User: A tyrosine, Y in one-letter code, stands out at this site on (+)-neomenthol dehydrogenase. How does a 67-residue minibinder sit against it?

Target sequence: MNNEQSWKLQVNNAAITGIIVDSDFVRLTEIDLKAAKLKWVHHLMTQTYSLGEECLEINYYGVKRMIEALIPLLDFSDSPRIVNVSSSSGKLKFLPNEWAKGVFLDDESLTEERIEAVLNKFMKDFKEGELEANCWPSSLSAYTLAKASLNAYTKILAKRHKQFIVNSVCPGYVKTDMNCNTGNLTVEEGGENIVRLALLPEDGPSGLFFFQKEVSPL

Starting binder: SGHNGYLVVPFPQPNKRDEPRPVTVIIALSQLSPGETLAELIAFMLIILRVLRRELRRQREEYRRRQ

Computed backbone of the complex, before any changes:
Amino acid sequence: MNNEQSWKLQVNNAAITGIIVDSDFVRLTEIDLKAAKLKWVHHLMTQTYSLGEECLEINYYGVKRMIEALIPLLDFSDSPRIVNVSSSSGKLKFLPNEWAKGVFLDDESLTEERIEAVLNKFMKDFKEGELEANCWPSSLSAYTLAKASLNAYTKILAKRHKQFIVNSVCPGYVKTDMNCNTGNLTVEEGGENIVRLALLPEDGPSGLFFFQKEVSPL
Amino acid sequence: SGHNGYLVVPFPQPNKRDEPRPVTVIIALSQLSPGETLAELIAFMLIILRVLRRELRRQREEYRRRQ
């Protein structure tokens, strides 16, 4: 009499049709890879308040909202997984602000509200030109904060949803034209590091950050 | 003009004697590196999907061989 609870859910490639970025509709046939190189150089040379806001939105707030909207789909699954693509640039060794580091490391008191308090303080200090004075990262500051926050959020999700397997991963330094092929992984190898977490067994680890194949400290 | 994305993959996963169970995976994607474009995000999402499909085939083949 429990057959309905054990039925499998099949969706005809809804994930591919769900490749619609958070705020925009884009025609795939108009992709221009040359423009990607120009944006990378500009991003390395520029760190403004507006780019910082956008970075937090792309890499933390937008991801969080999307996951929360999709959680009801996971309630239909026997063994749901969430894999958050993060970065080793979000490791806490790159975050010299000791208060913020303490918030992210204190598993007993960690909440979304405390994460967002860190991000609000960072943006206030950014607006006031006080990033260095308050020991925020000297370069890629918003990116580091967003990815560190995503790693902390991953821990919160794992505790809140013990029936899920929820992890974050830095797939590695993937060779791209944008980094002048300085990465040591192909795009396929980077994808493999992500998919490995997506397909963990039911008793697999949860609430952890991975670097490539291995668990990494925050 | 920044972008993020996601893959939602509802797939049956073989478990115990050919009883596939629904498994939903959310792969939440944001920038792999600062300055990643929409084109690069989409290309990487397609690669991830290809790798996922390949690995699911491999796991199903291994399961059949153990029968």

Expert: That is target Y143, which hydrogen-bonds to the backbone of a binder loop. The binder's second strand pairs with target R81, V83 and V85, and its helix covers target I194, V195 and L199. All structures here are computed, and calculation, not measurement, decides whether a swap helps, hurts or leaves binding alone.

User: The first trial swaps V to H at position 23 and Q to D at position 31. What happens?

Expert: The pair is predicted to be harmless, but no better, so the starting design stays. In the second strand, H23 trades valine's contacts with target S79 and R81 for L199. In the loop, D31 keeps the hydrogen bonds to target N59, Y143 and K147, though the shorter side chain loses I58.

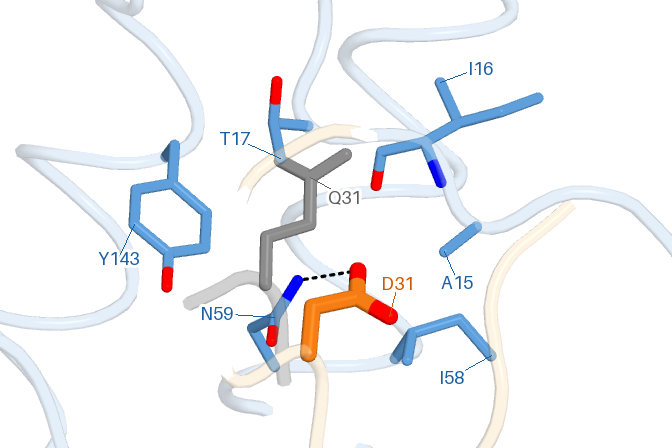
Q to D at position 31 near target I58, N59 and Y143, with the old side chain gray, the new one orange and target residues blue. The close-ups each come from a single predicted structure, whose polar contacts are dashed; the text counts only contacts that most of the models share.

User: What about S to E at position 30, with R to M at position 54?

Expert: The modelled interface deteriorates sharply, leaving no reliable placement for the binder. Loop residue S30 hydrogen-bonds to target N59 and K147, where glutamate may be too large. Methionine cannot replace the salt bridge from helix residue R54 to target E192. Either swap could be responsible.

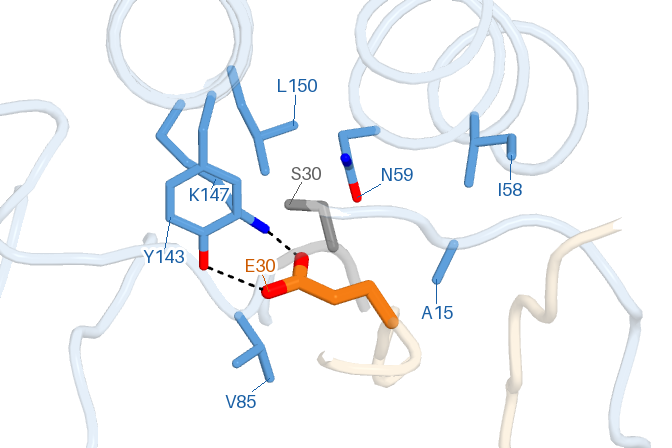
S to E at position 30, near target N59, Y143 and K147.

User: And N to S at position 4, with Y to A at position 6?

Expert: Predicted binding is essentially unchanged, and neither is kept. In the first strand, S4 gives up asparagine's hydrogen bond to the backbone of target I58, while A6 retains target M66 but loses L70. Smaller side chains seem tolerable here.

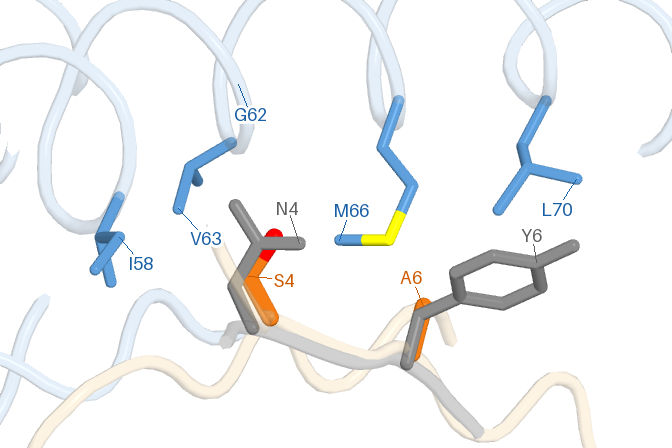
N to S at position 4 and Y to A at position 6, with target I58, M66 and L70.

User: How does V to K at position 25 fare?

Expert: It is strongly disfavored by the calculation, which finds no convincing complex. V25, in the paired strand, nestles against target R81 and A198. Lysine probably forces a long, positive side chain into a tight space beside arginine.

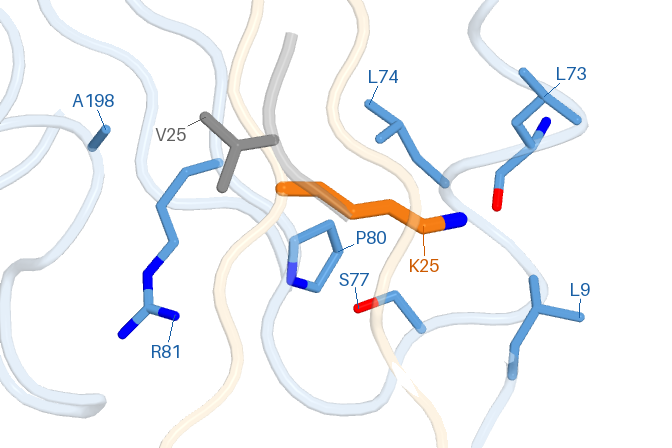
V to K at position 25, overlaid on the earlier pose near target R81 and A198.

User: And L to K at position 52?

Expert: This is a far poorer predicted binder, with no dependable pose. From the helix, L52 covers target V195 and L199, and burying a charge against that hydrophobic patch is likely costly.

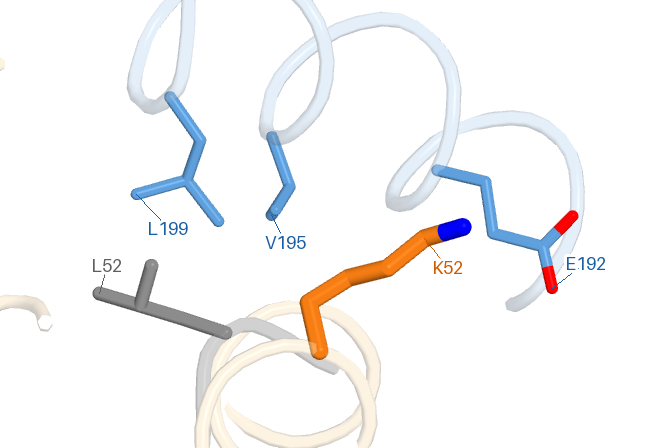
L to K at position 52, overlaid on the earlier pose near target V195 and L199.

User: What does Q to E at position 31 do?

Expert: It is predicted to strengthen binding, giving the best design so far. E31 keeps glutamine's hydrogen bonds and, unlike aspartate, still reaches target I58. Its negative charge may complement target K147, though no salt bridge appears between them, so the local contacts don't explain the gain. Elsewhere, binder K16 gains a salt bridge to target E202.

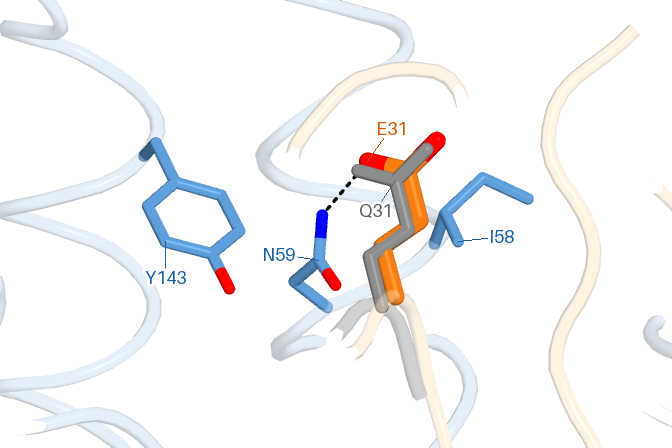
Q to E at position 31, beside target I58, N59 and Y143.

User: With E31 in place, how about N to F at position 4?

Expert: The swap is predicted to be harmful and is dropped. F4 spreads over target N12, G62, V63 and M66, but the hydrogen bond to I58 goes, as does one between binder G2 and target E54. The ring may displace the start of the chain.

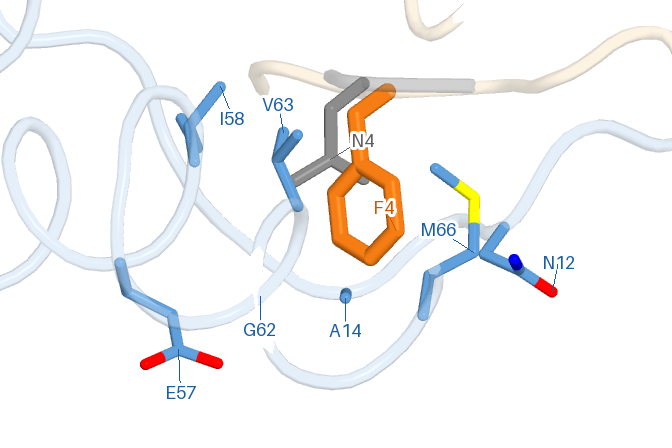
N to F at position 4, among target N12, I58, G62 and M66.

User: And N to Q at position 4?

Expert: The calculation disfavors this too. Q4 rests against target G62, and the same bonds to I58 and E54 disappear. Since serine also lacks the I58 bond yet is tolerated alongside A6, extra size seems the likelier problem.

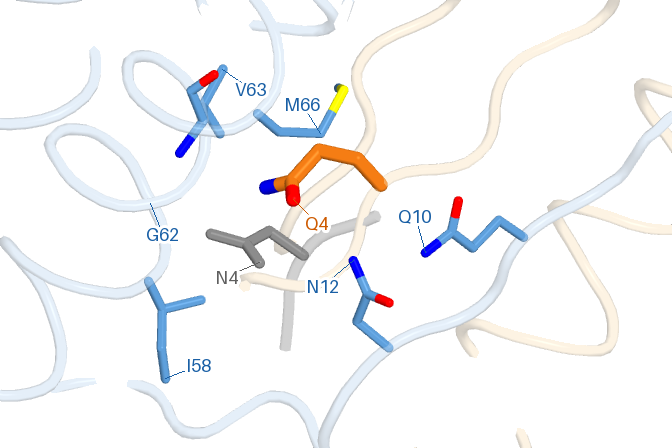
N to Q at position 4, near target I58, G62 and M66.

User: What follows from I to Y at position 26 plus I to L at position 48?

Expert: Together they are predicted to weaken binding greatly. Y26 keeps the strand pairing but shifts from target L74 toward M66 and I67. On the helix, L48 keeps target I194 and adds G191. A bulky, polar-tipped ring in a hydrophobic pocket is a plausible culprit, but neither swap is tested alone.

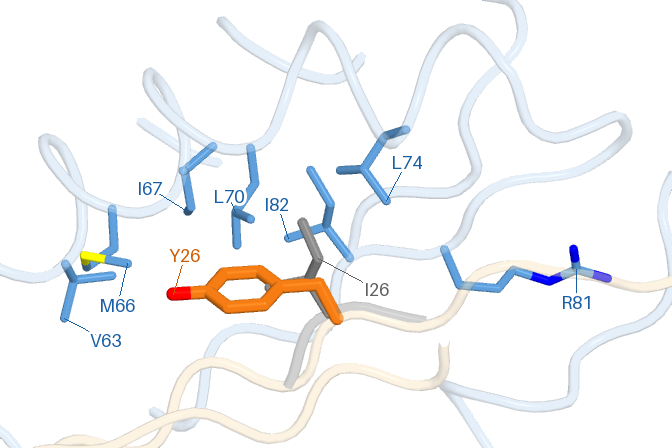
I to Y at position 26, among target M66, I67, L70 and L74.

User: How about E to T at position 31, with L to V at position 46?

Expert: The result is a poorer predicted binder. T31 only grazes target I58 and N59, losing the hydrogen bonds to N59, Y143 and K147. Branched threonine may distort the loop's backbone. The helix also loses its contact with target V26 when L46 shortens, so the cause may be shared.

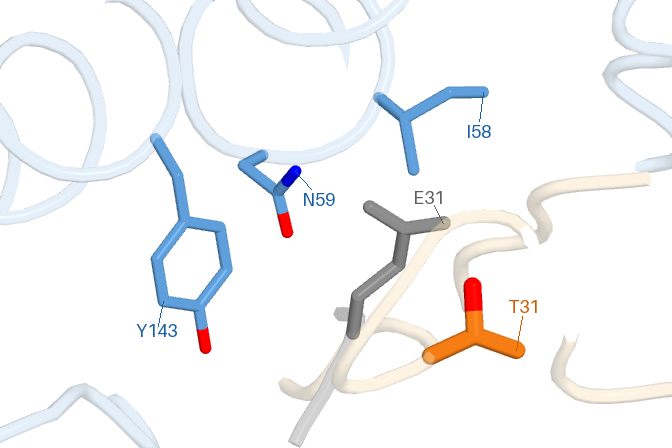
E to T at position 31, near target I58, N59 and Y143.

User: And T to Y at position 24, with I to W at position 27?

Expert: These are heavily disfavored, and no credible binding pose remains. Both sit in the paired strand, T24 against target L74 and I27 against target I194. Large rings could pry the strand away, though their separate effects are unknown.

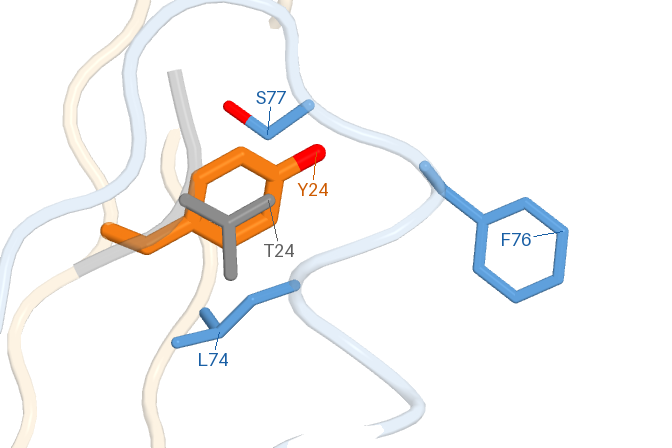
T to Y at position 24, overlaid on the earlier pose near target L74, F76 and S77.

User: What about S to Y at position 33?

Expert: The modelled interface improves, making this the best design so far. Serine in this loop only brushes target W40, Y143 and M178, whereas tyrosine settles against M178, apparently filling spare room. Binder R54 also gains a salt bridge to target E188.

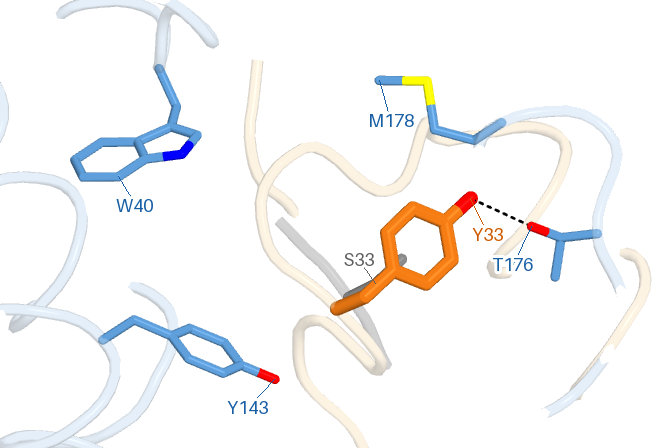
S to Y at position 33, among target W40, Y143, T176 and M178.

User: With E31 and Y33 kept, what do F to E at position 11 and E to I at position 19 do?

Expert: They are predicted to weaken binding and are discarded. In the first strand, F11 lies against target L199, while E11 loses that contact and sits loosely near D78. In the second, I19 removes a like-charge encounter with target D78 but forms no lasting contact. The lost hydrophobic contact may outweigh that relief.

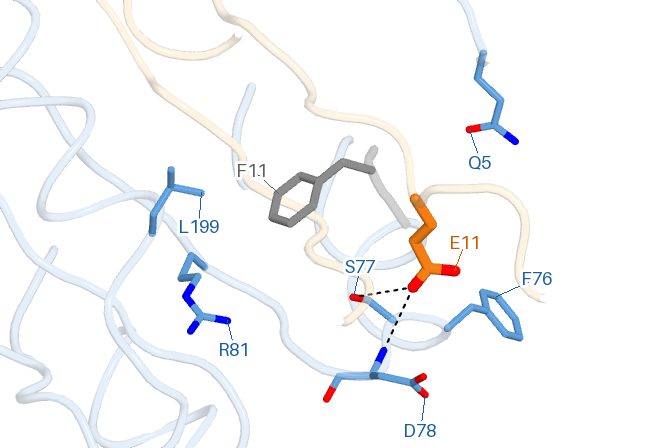
F to E at position 11, with target F76, D78 and L199.

User: And P to D at position 12, with I to T at position 48?

Expert: The pair is predicted to be helpful and joins the best design so far. Neither residue at position 12, in the first strand, holds a contact with the target. T48 touches target I194 as isoleucine does, and binder F44 gains target P171. These contacts don't clearly explain the gain or credit either swap.

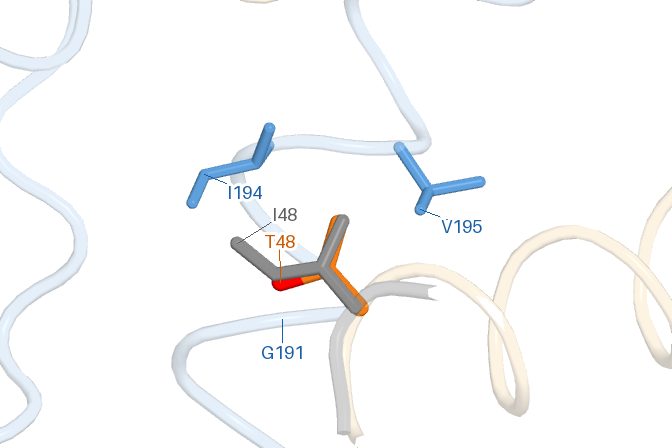
I to T at position 48, beside target G191, I194 and V195.

User: On that design, what about N to F at position 4, with Q to Y at position 13?

Expert: Predicted binding is much weaker, so neither stays. F4 again spreads across target G62, V63 and M66, but loses asparagine's side-chain hydrogen bonds to N12 and I58. Further along the first strand, Y13 keeps a hydrogen bond to target L199 and loses the one to R81. Phenylalanine is already disfavored alone, and tyrosine may add to the cost.

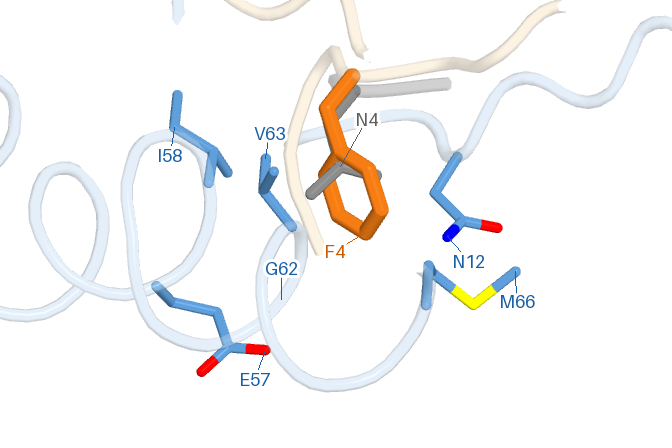
N to F at position 4, among target N12, I58, V63 and M66.

User: Which design comes out best overall?

Expert: The one carrying E31, Y33, D12 and T48. It is a far better predicted binder than the start, with a confidently modelled interface in which Y33 now rests against target W40 and T176.

Final binder: SGHNGYLVVPFDQPNKRDEPRPVTVIIALSELYPGETLAELIAFMLITLRVLRRELRRQREEYRRRQ

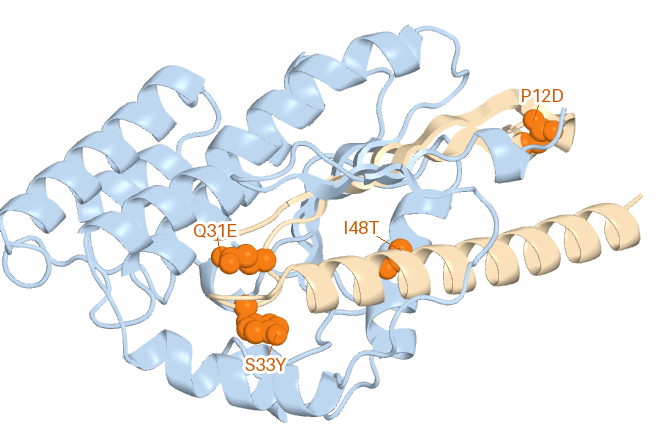
The final complex, with the target pale blue, the binder pale orange and the changed side chains as orange spheres.

User: What does this target want from a binder?

Expert: The predictions favor a strand at binder positions 24 to 28 paired with target R81, V83 and V85, with compact side chains such as T24, V25, I26 and I27. In the following loop they favor E31, its backbone bonded to target N59, Y143 and K147, and an aromatic ring at position 33, with S30 retained.

On the helix, the favored design covers target I194, V195 and L199 with F44, T48, V51 and L52, while R54 pairs with target E188 and E192. Position 4 seems best kept small and polar.

The calculations argue against lysine at positions 25 and 52, and phenylalanine or glutamine at 4. Less certainly, because these swaps come in pairs, they discourage large rings in the paired strand, threonine at 31, and giving up F11, S30 or R54.